Changing an antibody Fv against a YCII-related domain-containing protein

The target is a bacterial YCII-related domain-containing protein.

Target sequence: MKYMLLINSPATPQDEPDPEAASFEEWVTYDKSVRESGVHVSGHSLADLTTATVVRVNASGERAVTDGPFAETREVLGGYYVIDVPDLDVALDWAARCPGARGRGSVVVRPIADFD

Starting Fv, with heavy and light chains each numbered sequentially: VH: EVQLQESGPSLVKPSQTLSLTCSVTGDRVTSIKGSWIRKFPGNKLEYMGYIRIDDSIKYHPSLKSRISITRDTSKNQHYLQLSSVTTEDTATYYCANSLFDYWGEGTLVTVSA VL: DIVLTQSPATLSVTPGDSVSLSCRASQSVKSLLHWYQQKSHESPRLLIKYASLLESGIPSRFSGSGSGTDFTLSINSVETEDFGMYFCQQVRSELRTFGGGTKLEIK

Here is the predicted structure of the unmutated complex.
């Protein structure tokens, strides 16, 4: 079954560095472990939230295009993995090993719907 | 830190139902997920089954007609019932979390007349 | 069911020897394989997750390798505390089956 690991951080800047934040090396090590285990399906790191654009279309078909969804979220999606594991328990174990789960960040785990 | 402890009878007669309790203690045990494993004389481990966070259950196919795993989240407990036991069910019974990084101490159950 | 076959069944060694324990799966488990140690009258102790990831607090003389169907647990310079049973477990399927075990004993 496929699960998405949604890697989030706080939407507002913090006054102090997160002392539990993972180093770049820890991220490289984690990414390597996910890929070498054979569970990796896909994953991407997203650009800074300031590059985000929001599009809404009302009932009359009118388009509204605005910079970023900053006011609508407490956390910002920074990246994701899609993994293929037998069940939620294994997915949660990979999420807990993810450096993004430490400190002020979080990892949200959601199964990917299968319509086939 | 999560801790698990098995409890129940150490002696059960053939044809009876074996009933064991796993008590889970430690911070944030509100989402009890439980596995039951047994170790036979001769050191063979058998994964018996589990109950997941969403209450879905998976049993080893050889036990499916005799096994029941349930839980009580208000007590932080999950339970094993194995019906119609024989001497071949004599084993040390362990409870564990879903990924087996936390195990109980095990309880020896002897099935004897 | 995924069957795990461990060999040898018993391995007799002298402290200081280096050893390798084998686990073979009946079908690919990718790297979703764990290793446990169990000493007499103790619960199993997790040593390695996902074929090669050493768990916190486990001595570095333990290492794991392999993927697919063939896996190895290695102990470099066996210590007296290392004697006991060793089990592999696959987590590729929901049932999480175990191997039959290898007994590591003093010669």
């Amino acid at each position: 079954m496929k699960y998405m690991l949604l890697i989030n951080s706080p939407a507002t800047p913090q006054d102090e560095p997160d002392p539990e934040a993972a180093s770049f090396e820890e991220w490289v090590t984690y990414d390597k472990s996910v890929r070498e285990s054979g569970v990796h399906v896909s994953g991407h790191s997203l650009a800074d939230l300031t590059t985000a654009t929001v599009v809404r279309v009302n009932a009359s078909g009118e388009r509204a295009v605005t910079d970023g969804p900053f006011a609508e979220t407490r956390e910002v999606l920074g990246g994701y993995y899609v993994i293929d594991v037998p069940d939620l328990d294994v997915a949660l174990d990979w999420a807990a090993r993810c450096p993004g789960a430490r400190g002020r960040g979080s990892v949200v785990v959601r199964p990917i719907a299968d319509f086939d | 830190e999560v801790q698990l402890q098995e409890s129940g009878p150490s002696l059960v007669k053939p044809s009876q139902t074996l009933s064991l309790t796993c008590s889970v203690t430690g911070d944030r045990v509100t989402s009890i997920k439980g596995s039951w494993i047994r170790k036979f004389p001769g050191n063979k481990l058998e994964y018996m089954g589990y109950i997941r966070i969403d209450d879905s259950i998976k049993y080893h196919p050889s036990l499916k007609s005799r096994i029941s795993i349930t839980r009580d989240t208000s007590k932080n407990q999950h339970y094993l019932q194995l019906s119609s036991v024989t001497t071949e069910d004599t084993a040390t019974y362990y409870c564990a979390n879903s990924l087996f990084d936390y195990w109980g101490e095990g309880t020896l159950v002897t099935v004897s007349a | 069911d995924i069957v795990l076959t461990q060999s040898p069944a018993t391995l007799s060694v002298t402290p200081g020897d280096s050893v390798s324990l084998s686990c073979r799966a009946s079908q690919s488990v990718k790297s979703l394989l764990h290793w446990y140690q169990q000493k007499s009258h103790e619960s199993p102790r997790l040593l390695i997750k996902y074929a090669s990831l050493l768990e916190s607090g486990i001595p570095s003389r333990f290492s794991g390798s392999g993927s697919g169907t063939d896996f190895t647990l290695s102990i470099n310079s066996v210590e007296t505390e290392d004697f006991g049973m060793y089990f592999c477990q696959q987590v590729r399927s929901e049932l999480r089956t175990f191997g039959g075990g290898t007994k590591l004993e003093i010669k």

No experiment stands behind these structures or binding outcomes; all are computed predictions.

Swapping in light Leu53Asn is predicted to leave the Fv a weaker binder. The leucine, in CDR-L2, rests against target Ser33 and Arg97. Asparagine hydrogen-bonds to Ser33 but gives up Arg97, which light Tyr50 now touches. The new bond apparently does not repay the lost nonpolar contact, and the starting design remains the incumbent.

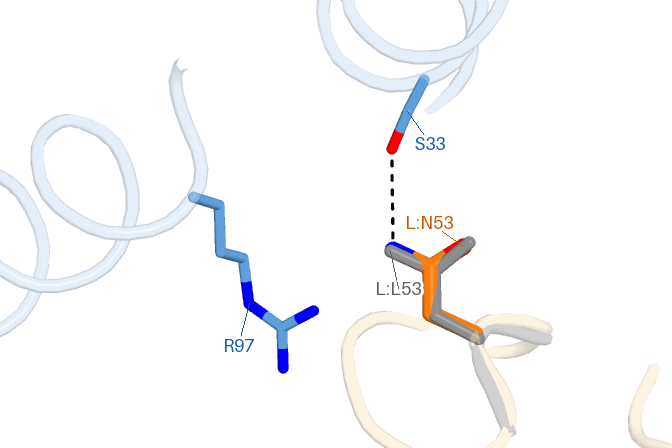
Light Leu53Asn near target Ser33 and Arg97, with the old side chain gray, the new one orange and target residues blue. Here and below, any dashes link polar atoms that lie close in one sampled model; a bond that most other predictions lack is treated as absent in the text.

With light Tyr50Phe + Arg96Ser, the modelled association deteriorates sharply. Light Tyr50 lies against target Val90, Asp93 and Trp94 and hydrogen-bonds to Asp93, while light Arg96 forms salt bridges with target Asp87 and Asp89. The variant cannot be placed reliably. Losing the hydroxyl, the positive charge or both could be costly on this acidic surface.

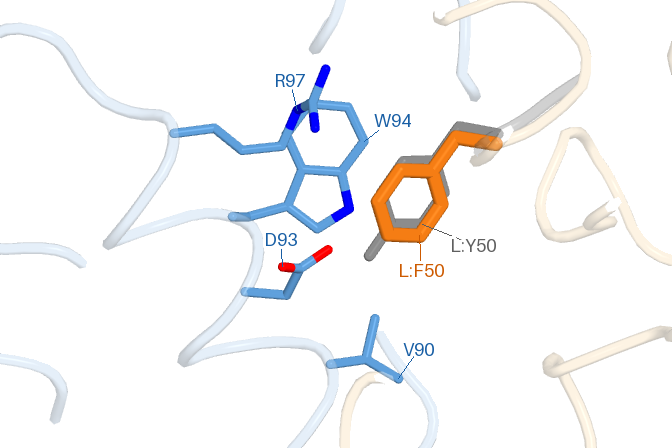
Light Tyr50Phe, laid onto the earlier design's pose, with target Val90, Asp93, Trp94 and Arg97.

The change is light Lys49Trp, and the predicted hold is much looser. This framework lysine pairs with target Asp93, despite lying near the positive target Arg97. Tryptophan removes that repulsion but sacrifices the salt bridge and adds bulk, which may explain why no dependable bound arrangement emerges.

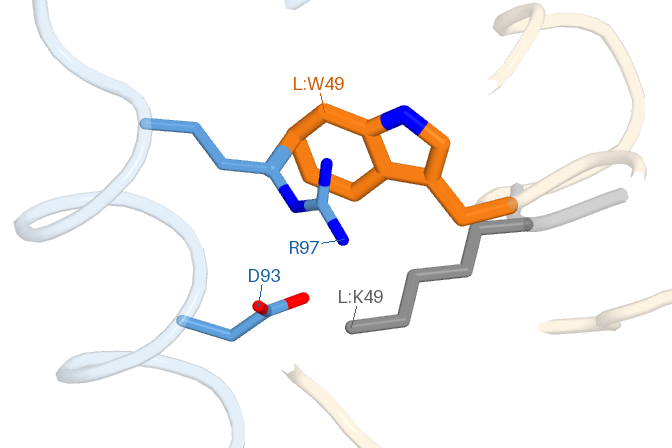
Light Lys49Trp with target Asp93 and Arg97.

The light Ser31Gly variant's engagement is expected to intensify. The CDR-L1 serine touches target Ser37 and hydrogen-bonds to the backbones of target Glu36 and Ser37. Glycine keeps only the backbone-to-backbone bond with Ser37, so contacts alone do not explain the gain. Perhaps the loop settles more easily without a side chain here. This variant becomes the incumbent.

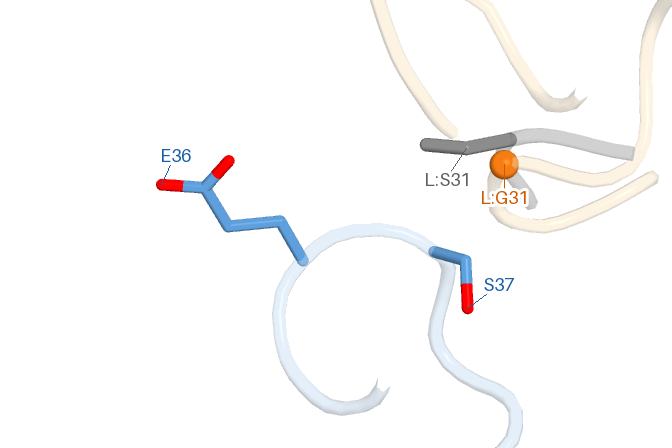
Light Ser31Gly with target Glu36 and Ser37.

Swapping in heavy Lys33Arg + Phe100Leu is predicted to give about as good a binder. Heavy Lys33 forms a salt bridge with target Asp89, and arginine reaches target Asp87 as well. Neither residue at heavy position 100 makes lasting contact with the target. The extra bridge brings no evident net benefit, so the incumbent stays.

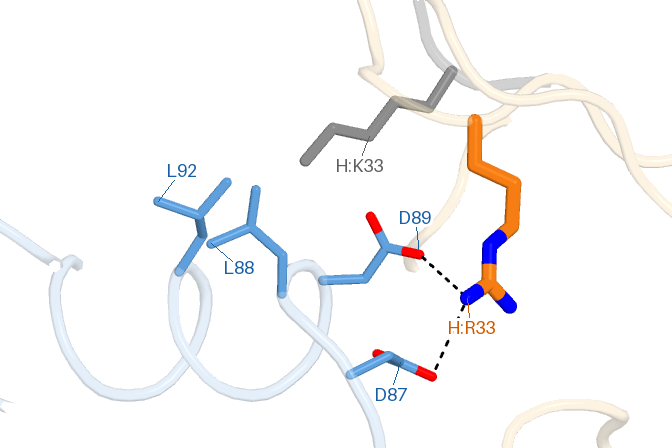
Heavy Lys33Arg with target Asp87, Leu88, Asp89 and Leu92.

With heavy Lys33Ser, the computed association seems to hold. Serine loses the bridge to target Asp89 and finds no steady replacement. That bridge may contribute little, as often happens when charges must shed water to pair. The incumbent keeps its lysine.

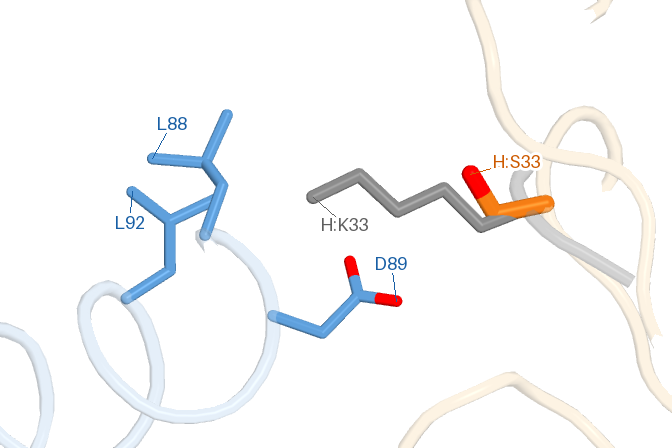
Heavy Lys33Ser with target Leu88, Asp89 and Leu92.

The changes are light Leu32Val + Arg92Val, and the predicted hold is far looser. In the incumbent, light Leu32 sits against target Val39, while light Arg92 only grazes target Pro86. The variant has no trustworthy placement. A shorter side chain may fail to reach Val39, but this trial cannot separate the two changes.

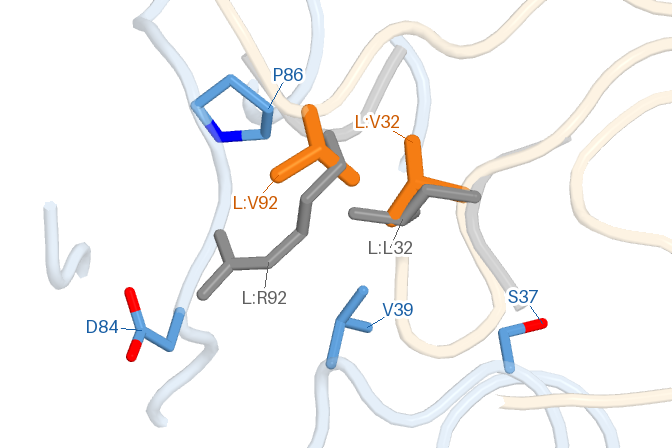
Light Leu32Val + Arg92Val with target Ser37, Val39, Asp84 and Pro86.

The light Tyr50Ala + Leu53Val variant's engagement is expected to fade greatly. Alanine removes the ring that covers target Val90, Asp93 and Trp94, along with its hydrogen bond, and valine shortens the side chain beside target Ser33. The new contacts are uncertain, but lost packing is a plausible cause.

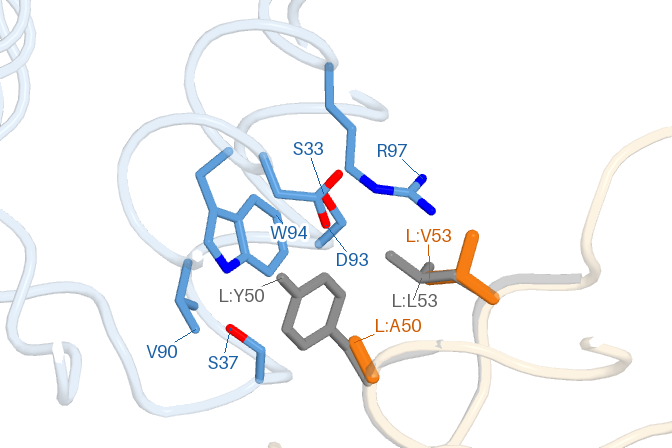
Light Tyr50Ala + Leu53Val, laid onto the earlier design's pose, with target Ser33, Ser37, Val90, Asp93, Trp94 and Arg97.

Swapping in light Gly31His is predicted to leave a much weaker binder. Glycine bonds through its backbone to target Ser37, whereas the histidine variant finds no convincing fit. Where two backbones approach so closely, there is probably little room for a ring.

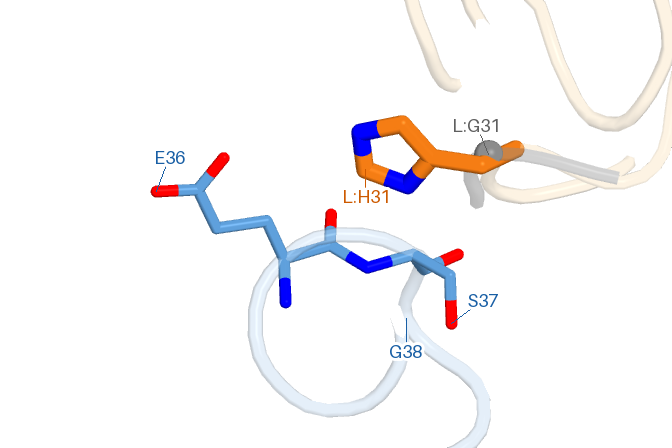
Light Gly31His with target Glu36, Ser37 and Gly38.

With heavy Lys33Tyr, the modelled association stays about level. Tyrosine merely brushes target Asp89, where lysine makes a salt bridge. This again suggests that the charge is dispensable, and the incumbent stands.

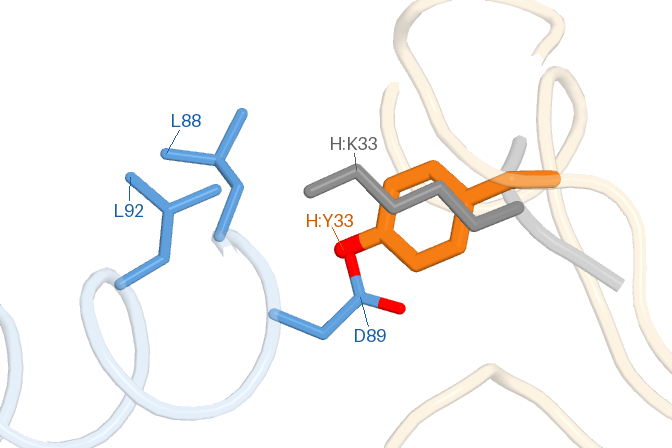
Heavy Lys33Tyr with target Leu88, Asp89 and Leu92.

The changes are heavy Leu99Arg + light Gly31Asn, and the predicted hold is much looser. The incumbent's CDR-H3 leucine leans on target Asp93, and its glycine bonds to target Ser37; the variant's contacts cannot be assigned. Crowding at light position 31 would agree with the histidine trial, although the long arginine may also fit poorly, even beside an aspartate.

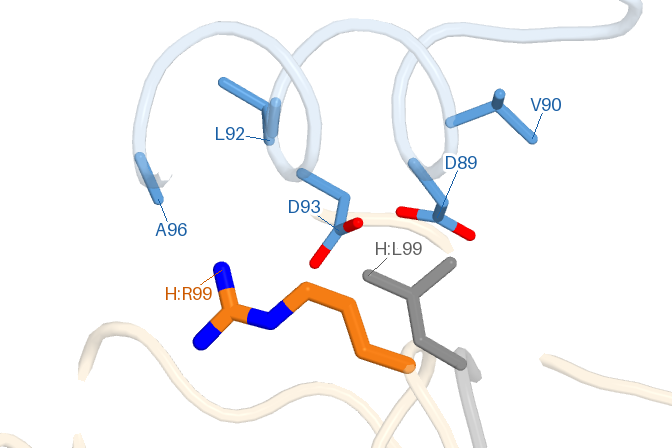
Heavy Leu99Arg with target Asp89, Val90, Leu92, Asp93 and Ala96.

The light Leu53Ile variant's engagement is expected to remain about steady. Contact shifts from target Ser33 to Arg97, and light Lys49 gains packing against target Asp93. Set beside the asparagine trial, this suggests that a nonpolar side chain of this size matters more than its branching. The incumbent retains leucine.

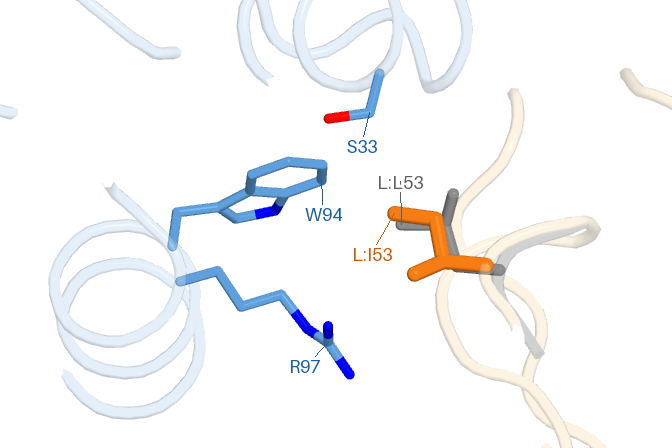
Light Leu53Ile with target Ser33, Trp94 and Arg97.

Swapping in light Lys30Arg + Ser52Asn is predicted to make a stronger binder. Light Lys30 touches target Gly38 and forms a salt bridge with target Asp84. Arginine, with its several donor groups, keeps the Gly38 contact and trades the bridge for hydrogen bonds to the backbones of both residues. Light Asn52 bonds to target Glu36, where the shorter serine has no regular partner. Either change or both may supply the gain, and both pass into the new incumbent.

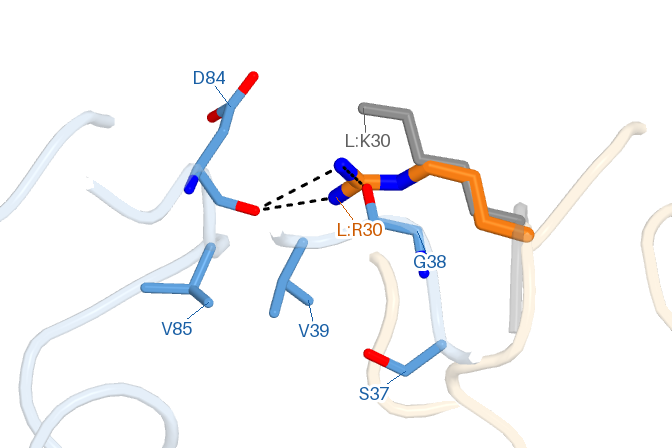
Light Lys30Arg with target Ser37, Gly38, Val39, Asp84 and Val85.

With light Val91Asn, the computed association deteriorates. Old and new side chains alike only skim target Pro86 and Val90, and light Leu32 gains contact with Pro86. These contacts do not explain the loss; a polar amide may simply be ill suited to nonpolar neighbours.

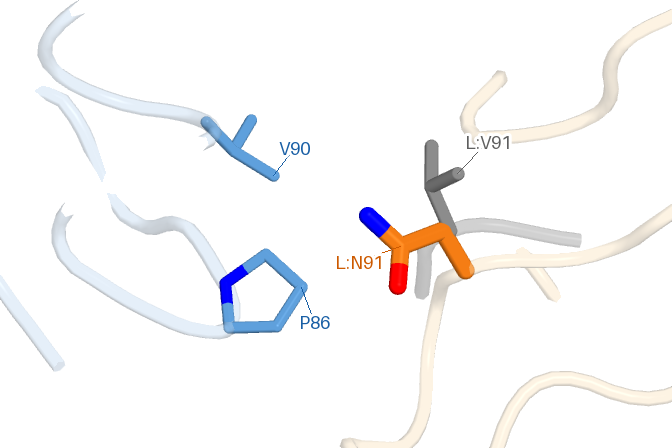
Light Val91Asn with target Pro86 and Val90.

The changes are heavy Lys33Ser + light Val91Asn, and the predicted hold is looser. Hydrogen bonds from heavy Ser33 and Ser98 replace the lysine's bridge to target Asp89, while light Asn91 still hardly meets the target. Light Leu32 gains target Pro86 and light Glu94 escapes the like charge of target Asp87, but light Arg30 loses its packing against target Gly38. The single-change trials point to Val91Asn as the likelier cause.

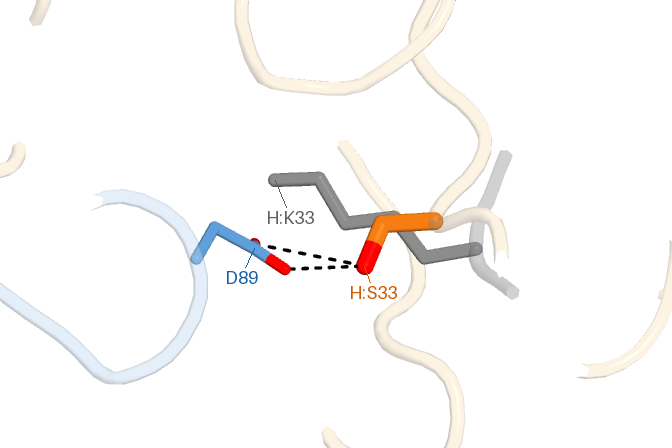
Heavy Lys33Ser with target Asp89.

The heavy Leu99Gln variant's engagement is expected to stay much the same. Glutamine preserves the contact with target Asp93 and adds a hydrogen bond to the backbone of target Asp89, while light Asn52 loses its bond to target Glu36. These effects may cancel, and the change is not kept.

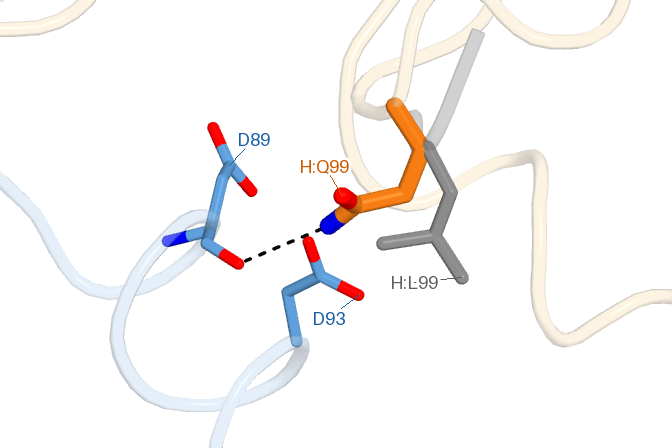
Heavy Leu99Gln with target Asp89 and Asp93.

The best design overall carries light Lys30Arg + Ser31Gly + Ser52Asn. It is predicted to bind far better than the start, with moderate confidence in the modelled interface.

Its sequence: VH: EVQLQESGPSLVKPSQTLSLTCSVTGDRVTSIKGSWIRKFPGNKLEYMGYIRIDDSIKYHPSLKSRISITRDTSKNQHYLQLSSVTTEDTATYYCANSLFDYWGEGTLVTVSA VL: DIVLTQSPATLSVTPGDSVSLSCRASQSVRGLLHWYQQKSHESPRLLIKYANLLESGIPSRFSGSGSGTDFTLSINSVETEDFGMYFCQQVRSELRTFGGGTKLEIK

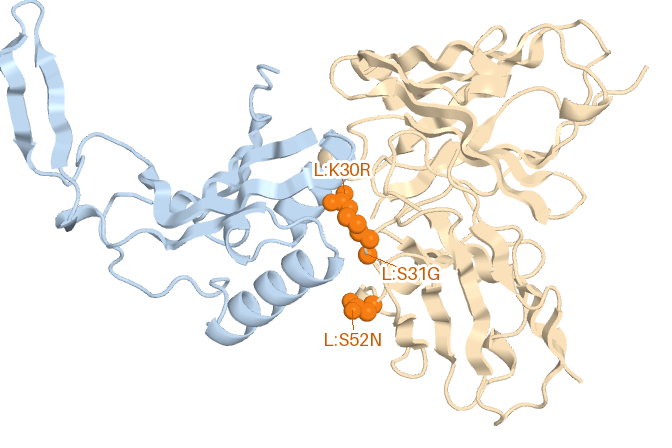
The whole final complex, with the target pale blue, the binder pale orange and side chains that differ from the start as orange spheres.

The predictions favor an interface carried mainly by the light chain. Near target Ser37 and Gly38, they prefer glycine at light position 31. They also favor the hydrogen-bond donors light Arg30 and Asn52, tested only as a pair. Against the target helix bearing Asp93 and Arg97, they support keeping light Lys49 and having leucine or isoleucine at light position 53. The aromatic Tyr50, nonpolar Leu32 and positive Arg96 of the light chain also look worth preserving, though that evidence comes from combined changes.

Heavy position 33 tolerates varied side chains, and heavy position 99 accepts leucine or glutamine. The predictions disfavor bulk at light position 31, tryptophan at light position 49, and asparagine in place of the nonpolar residues at light positions 53 and 91.